# Editing a nanobody against a response regulator receiver protein

The target was the response regulator receiver protein of Arcanobacterium haemolyticum.

Target sequence: MDTTKKILVYSDNSDVRESVKRAVGRKVGHTSTPIEWVEGATPDGTILKIREAEEACEPFDLLILDAETPKLGGIGLGKMVRDEINEEIPYIVLIARPQDEWLARVARPEAILNYPTDLPQLTTSVESLIG

Starting nanobody, numbered sequentially along the chain: QVQLQESGGGLVQAGGSLRLSCAKSGRTSGNYIMGWFRQAPGKEREFVAAIEGRPDRTNYADSVKGRFTILRDKGMNTAYLQMNSLEPEDTAVYYCAAAFFDFSRLILDLFWGQGTQVTVSS

Predicted structure:
């Protein structure tokens, strides 16, 4: 069926996006399933990409959302997607400050990881959610 | 501009109860997620409880589950924290927080109160 998993990484910081892609790699965990990476840097551009994927009937398999992104941030983006676009898309929120965990929990992501501390765990989370 | 005002703090003996209130004023429309944090001397501010939406969905820190209950009035302008079975370790300044997800402007706004002292004596 679908032999490629499509993952969106959302952050205004290109170093964060590259670190996430490097940590996860080009395959889902220890499987042979390839990953198609899509990057989002702004709330507007990222929401547009997600909506276009919905319209094409090829929704993202996973979102990885940096809470430190300005304006809506990863927490706000995840909540908007779930509330207004597609409640079925799993997402992971990356936080930098422990005090942001409460707000991330309200958005109900599949996982909340500390960036950069929990990057080693990211691959495991990805395989668990879409592997 | 949103303003948050906490009340209900004070001194209580261990095993006792207190109910904190947080009144939200200023911008009164829209959906707000309200929560409580606390900060003991020399420690980082830590999450206590949050309530969101309709119907109300709640989240609690592990350290307070079963003892604390967060509530919100129908007008969604006041949040309460019912604190039962209080222990000296619950002594802290308690802060109210409110978060507004503005999807039309694509902004997440976060507001904090001034804090109210809770002291639990042995």
């Amino acid at each position: 069926m679908d032999t490629t998993k499509k993952i969106l990484v959302y952050s205004d910081n290109s170093d964060v996006r590259e670190s996430v892609k490097r940590a996860v790699g080009r395959k889902v965990g220890h499987t042979s399933t390839p990953i198609e990476w899509v990057e989002g840097a702004t709330p507007d551009g990222t929401i547009l990409k997600i909506r276009e994927a919905e319209e094409a009937c090829e929704p993202f398999d996973l979102l990885i959302l940096d809470a430190e992104t300005p304006k809506l941030g990863g927490i706000g983006l995840g909540k908007m997607v779930r509330d207004e676009i597609n409640e079925e898309i799993p997402y992971i929120v990356l936080i930098a400050r422990p005090q942001d965990e409460w707000l991330a929990r309200v958005a109900r992501p599949e996982a909340i990881l500390n960036y950069p501390t929990d990057l080693p765990q990211l691959t495991t989370s990805v395989e668990s959610l879409i592997g | 501009q949103v303003q948050l005002q906490e009340s209900g703090g004070g001194l209580v003996q261990a095993g006792g109860s207190l109910r904190l209130s947080c009144a939200k004023s200023g911008r009164t429309s829209g959906n707000y997620i309200m929560g409580w944090f606390r900060q003991a001397p020399g420690k980082e501010r830590e999450f206590v409880a949050a309530i969101e939406g309709r119907p109300d969905r709640t989240n609690y820190a592990d350290s307070v589950k079963g003892r604390f209950t967060i509530l919100r009035d129908k007008g969604m302008n006041t949040a309460y924290l019912q604190m039962n079975s209080l222990e000296p370790e619950d002594t802290a300044v308690y802060y109210c927080a409110a978060a507004f997800f503005d999807f039309s402007r694509l902004i997440l706004d976060l507001f904090w109160g001034q804090g109210t002292q809770v002291t639990v004596s042995s």

All structures and binding outcomes were predicted from computer models rather than measured.

## I33V and F103Y

The binder with I33V and F103Y was a stronger predicted hit than the start and became the incumbent. In CDR1, valine packed against target V106 as isoleucine had. In CDR3, tyrosine kept phenylalanine's contacts with target K79, M80 and E84, lost L72, and gained packing and a hydrogen bond with D83. That bond plausibly helped, but neither edit was tested alone.

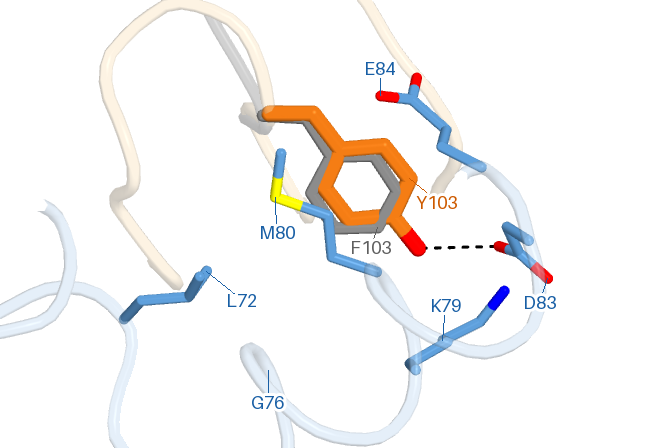
F103Y near target K79, M80, D83 and E84, with the old side chain gray, the new one orange and target residues blue. Dashes in these pictures mark polar contacts in a single prediction; the text follows the consensus of the predictions, so the two can differ.

## Y103H

With Y103H, the binder was expected to bind far less tightly than the incumbent. Tyrosine had spanned target K79, M80, D83 and E84, whereas the mutant could not be placed reliably. Histidine's smaller, more polar ring may have covered this helical surface poorly.

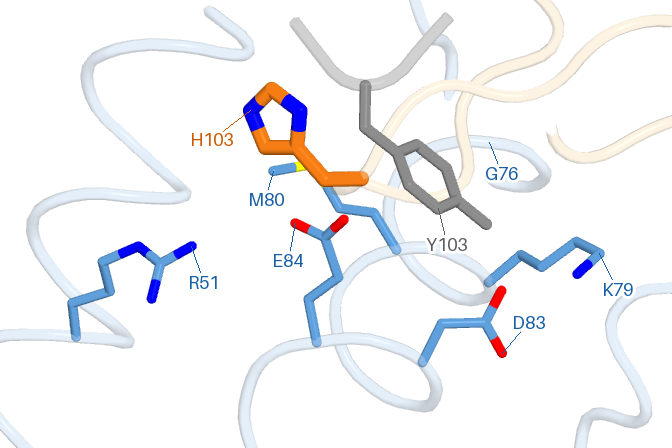
Y103H laid onto the incumbent's pose, near target K79, M80, D83 and E84.

## L106G

Predicted binding under L106G was severely impaired. This CDR3 leucine had nestled against target P43, D44, L72 and M80. Glycine kept only the backbone hydrogen bond to target L72, suggesting that the side chain's hydrophobic packing mattered greatly.

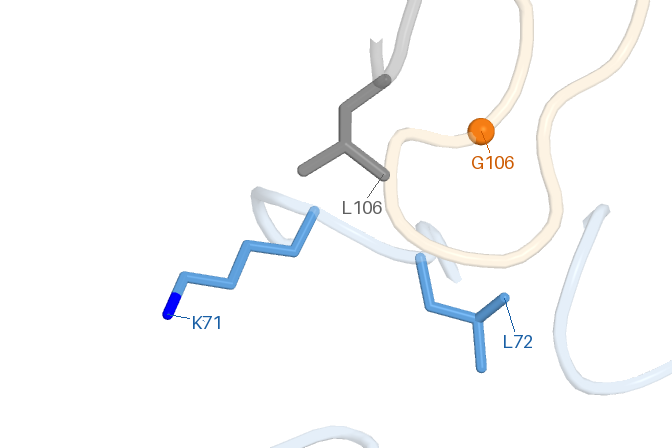
L106G near target K71 and L72, with the old binder laid onto the new pose.

## E52D

The E52D mutant was a stronger predicted hit and replaced the incumbent. The shorter CDR2 acid kept the salt bridge to target K79 and added packing against V106, despite approaching the like-charged D83.

Binder V33 and R57 gained contacts with target L103 and A107 respectively, and binder T58 formed a backbone hydrogen bond to target R108. Binder R57 also escaped that arginine's like charge. Together these changes may have outweighed a lost backbone bond between binder L108 and target K71.

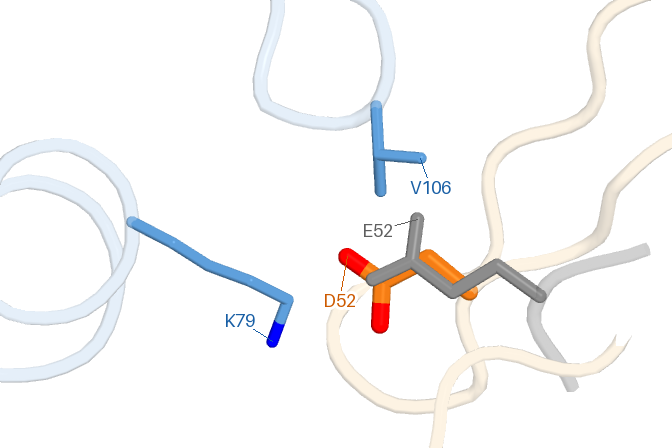
E52D beside target K79 and V106.

## R57Y and I107K

With R57Y and I107K, the binder was expected to bind less tightly. In CDR2, tyrosine traded arginine's contact with target A107 for V106 and R108. In CDR3, isoleucine had rested against target K71, while lysine only grazed K71 and L72. Hydrogen bonds from binder T58 to target R108 and binder Y103 to target K79 disappeared. Either edit could have been responsible.

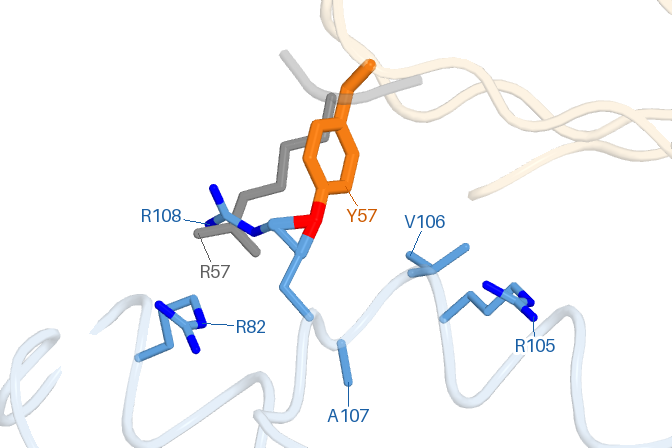
R57Y in the double mutant, near target V106, A107 and R108.

## R57Y

Predicted binding under R57Y alone was impaired, so this edit sufficed for a setback. Tyrosine leaned on target V106 instead of A107, and the same two hydrogen bonds vanished, despite new contacts for binder L108. Flexible arginine may have suited these surroundings better than a rigid ring.

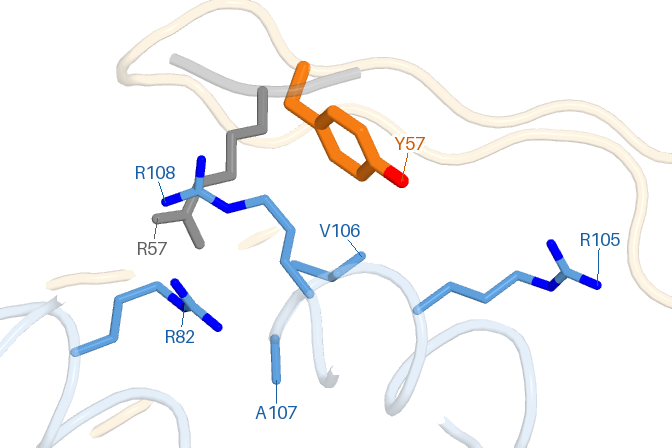
R57Y alone, near target V106, A107 and R108.

## M34F

The binder with M34F was a stronger predicted hit and became the incumbent. This CDR1 methionine had made no lasting target contact, and phenylalanine only brushed target W102. Binder L108, however, regained its backbone hydrogen bond with target K71 and packed against target L103. The benefit was probably indirect, perhaps through packing within the nanobody.

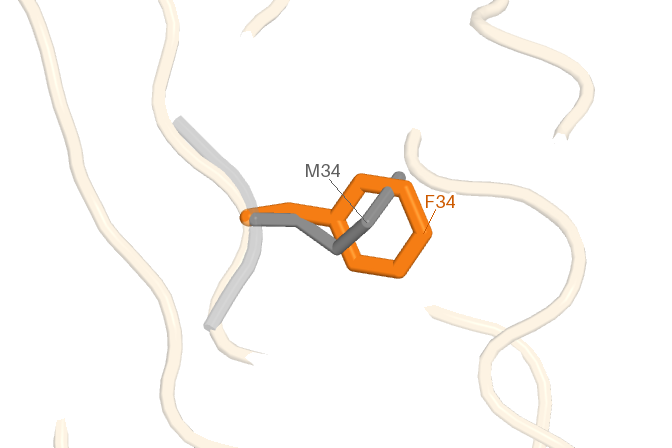
M34F, with no target residue near enough to be drawn.

## D52R and R57Y

With D52R and R57Y, the binder was expected to bind about as tightly, and the incumbent stayed. Both salt bridges, binder D52 to target K79 and binder R57 to target D83, were lost, but so were each residue's like-charge encounters. The new arginine lay against target K79 and V106 and hydrogen-bonded to the latter's backbone, while tyrosine met target V106 and R108. D52R may have offset the cost of R57Y, although M34F had also changed the background.

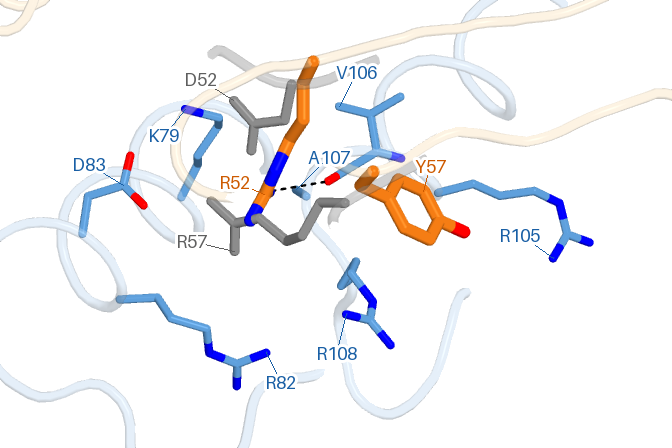
D52R and R57Y near target K79, D83, V106 and R108.

## Y103R

Predicted binding under Y103R was greatly impaired. Tyrosine had hydrogen-bonded to target K79 and D83 while covering M80, D83 and E84. Arginine engaged only target E84, through packing and a salt bridge, and binder F101 and L106 lost contacts too. One charge pair apparently could not replace the ring's broad fit.

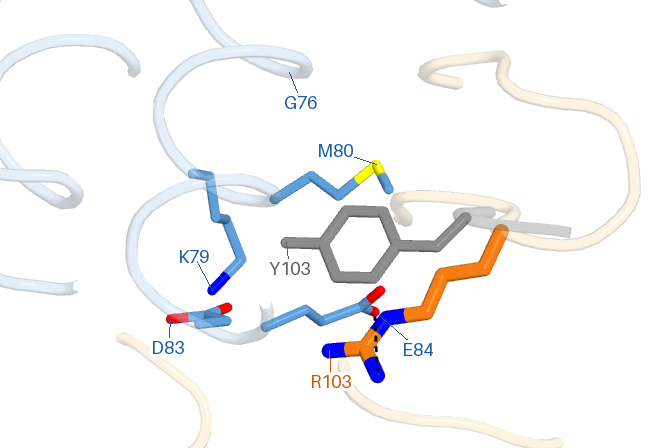
Y103R near target K79, M80, D83 and E84.

## I107W

The I107W mutant was predicted to be a comparable hit to the incumbent and was not carried forward. Isoleucine had only skimmed target K71 and L72, and tryptophan settled against K71. The extra bulk seemed to be tolerated at a position that contributed little.

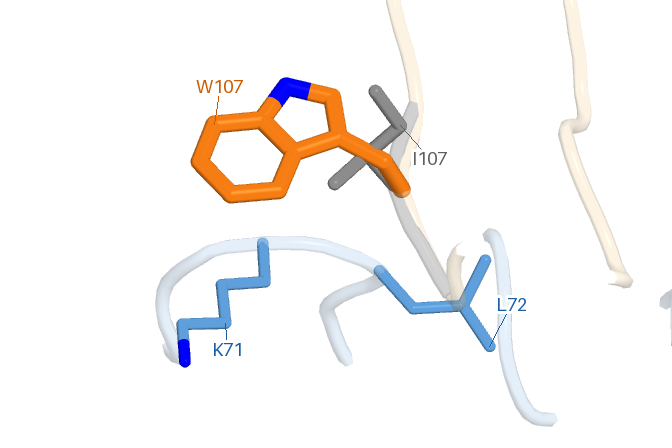
I107W beside target K71 and L72.

## F101W

With F101W, the binder was expected to bind much less tightly. This CDR3 phenylalanine had fitted among target I75, G76, K79 and L103. Tryptophan gained a hydrogen bond to the backbone of target G76 but lost I75, and the salt bridge from binder R57 to target D83 broke. The larger ring probably fitted poorly between the target's helices.

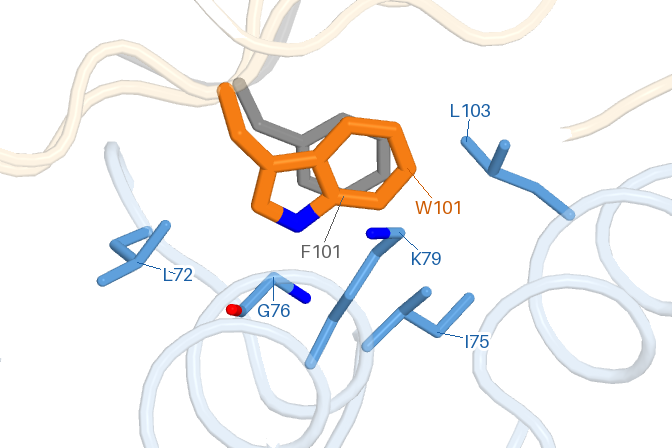
F101W among target I75, G76, K79 and L103.

## A50M

Predicted binding under A50M was impaired. This CDR2 alanine had touched target W102, and methionine reached V106 as well. However, binder R57 lost target A107, and binder T58 lost its bond to target R108. The longer side chain may have nudged CDR2 away from that target loop.

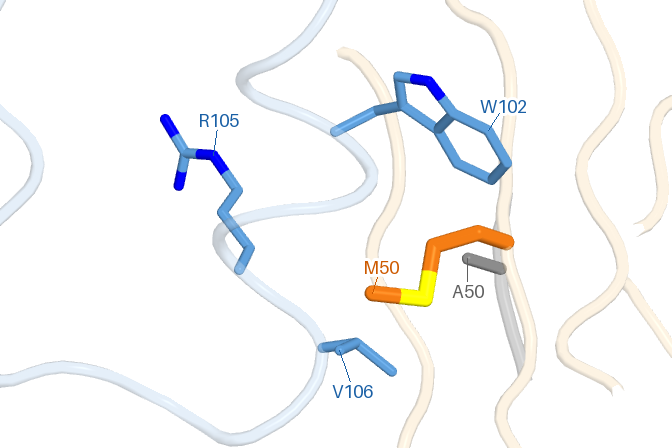
A50M near target W102, R105 and V106.

## L106I

The binder with L106I was a weaker predicted hit than the incumbent. Isoleucine kept target P43 and M80 but exchanged D44 and L72 for I47, G73 and L77, losing the backbone hydrogen bond to L72. A new salt bridge from binder D109 to target K71 did not make up the difference. Branching closer to the backbone may have reseated the loop, so shape seemed to matter alongside hydrophobicity.

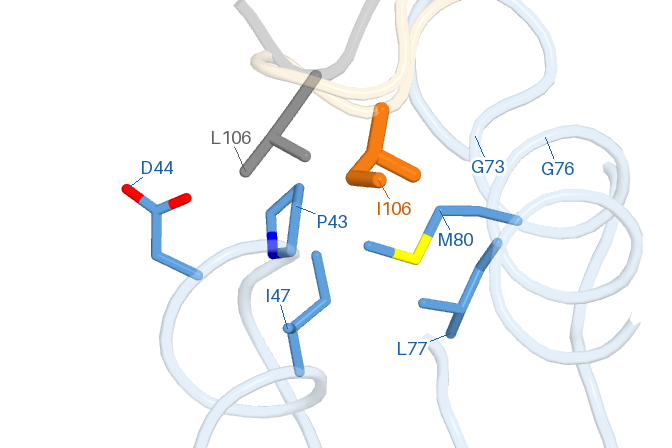
L106I among target P43, D44, I47, G73, L77 and M80.

## F101W and I107Y

With F101W and I107Y, the binder was expected to bind far less tightly. Tryptophan again lacked phenylalanine's contact with target I75, while tyrosine rested on target K71, which isoleucine had only grazed. Binder T58 also lost its bond to target R108. F101W was the likely cause, having produced a large drop alone.

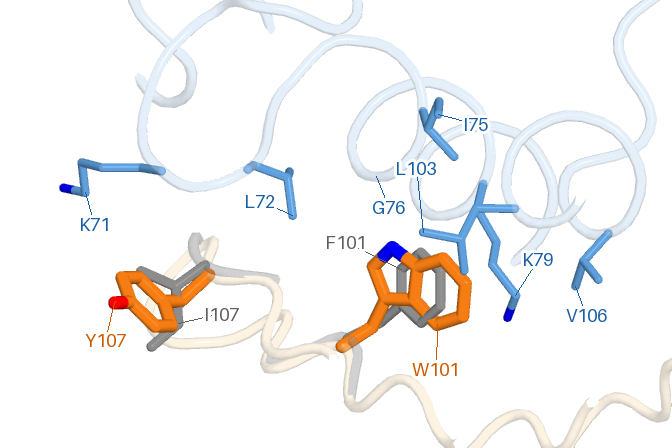
F101W and I107Y near target K71, I75, G76, K79 and L103.

## Y103E

Predicted binding under Y103E was sharply impaired. No dependable bound arrangement emerged, so new contacts could not explain the result. Glutamate removed the ring that had covered target M80, and its charge may have been repelled by target D83 and E84.

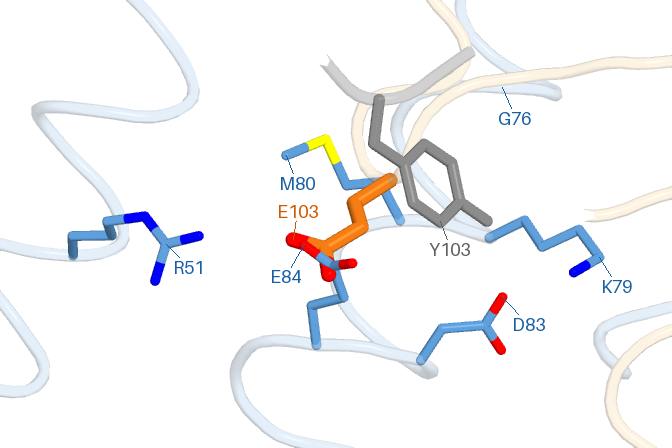
Y103E laid onto the incumbent's pose, near target K79, M80, D83 and E84.

## The overall best design

The best design carried I33V, M34F, E52D and F103Y. It was predicted to bind far better than the start, with a confidently modelled interface.

Final sequence: QVQLQESGGGLVQAGGSLRLSCAKSGRTSGNYVFGWFRQAPGKEREFVAAIDGRPDRTNYADSVKGRFTILRDKGMNTAYLQMNSLEPEDTAVYYCAAAFFDYSRLILDLFWGQGTQVTVSS

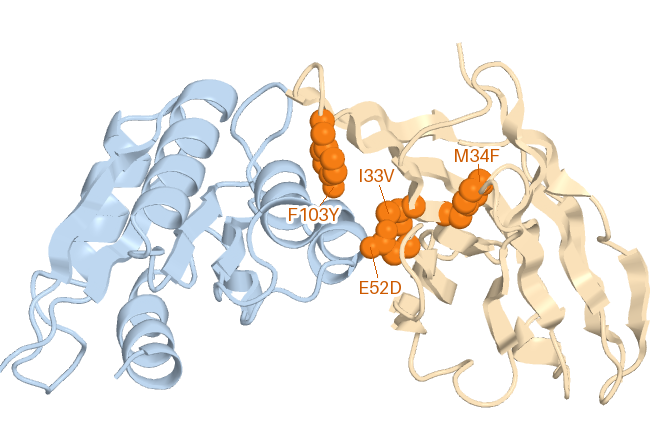
The whole final complex, with the target pale blue, the binder pale orange and side chains that differ from the start as orange spheres.

## What this target wants from a binder

The predictions favored three CDR3 anchors: phenylalanine at 101 between target I75 and L103, tyrosine at 103 covering target M80 and hydrogen-bonding to K79 and D83, and leucine at 106 combining hydrophobic packing with a backbone bond to target L72. Binder F37, F47 and L110, never varied, surrounded target W102 alongside a small alanine at 50. In support, the models preferred phenylalanine at 34 and aspartate at 52 paired with arginine at 57, complementing target K79 and D83. Binder position 107 tolerated tryptophan without gain.

The predictions disfavored tryptophan at 101, histidine or charged replacements at 103, glycine or isoleucine at 106, methionine at 50, and tyrosine at 57 while 52 remained aspartate.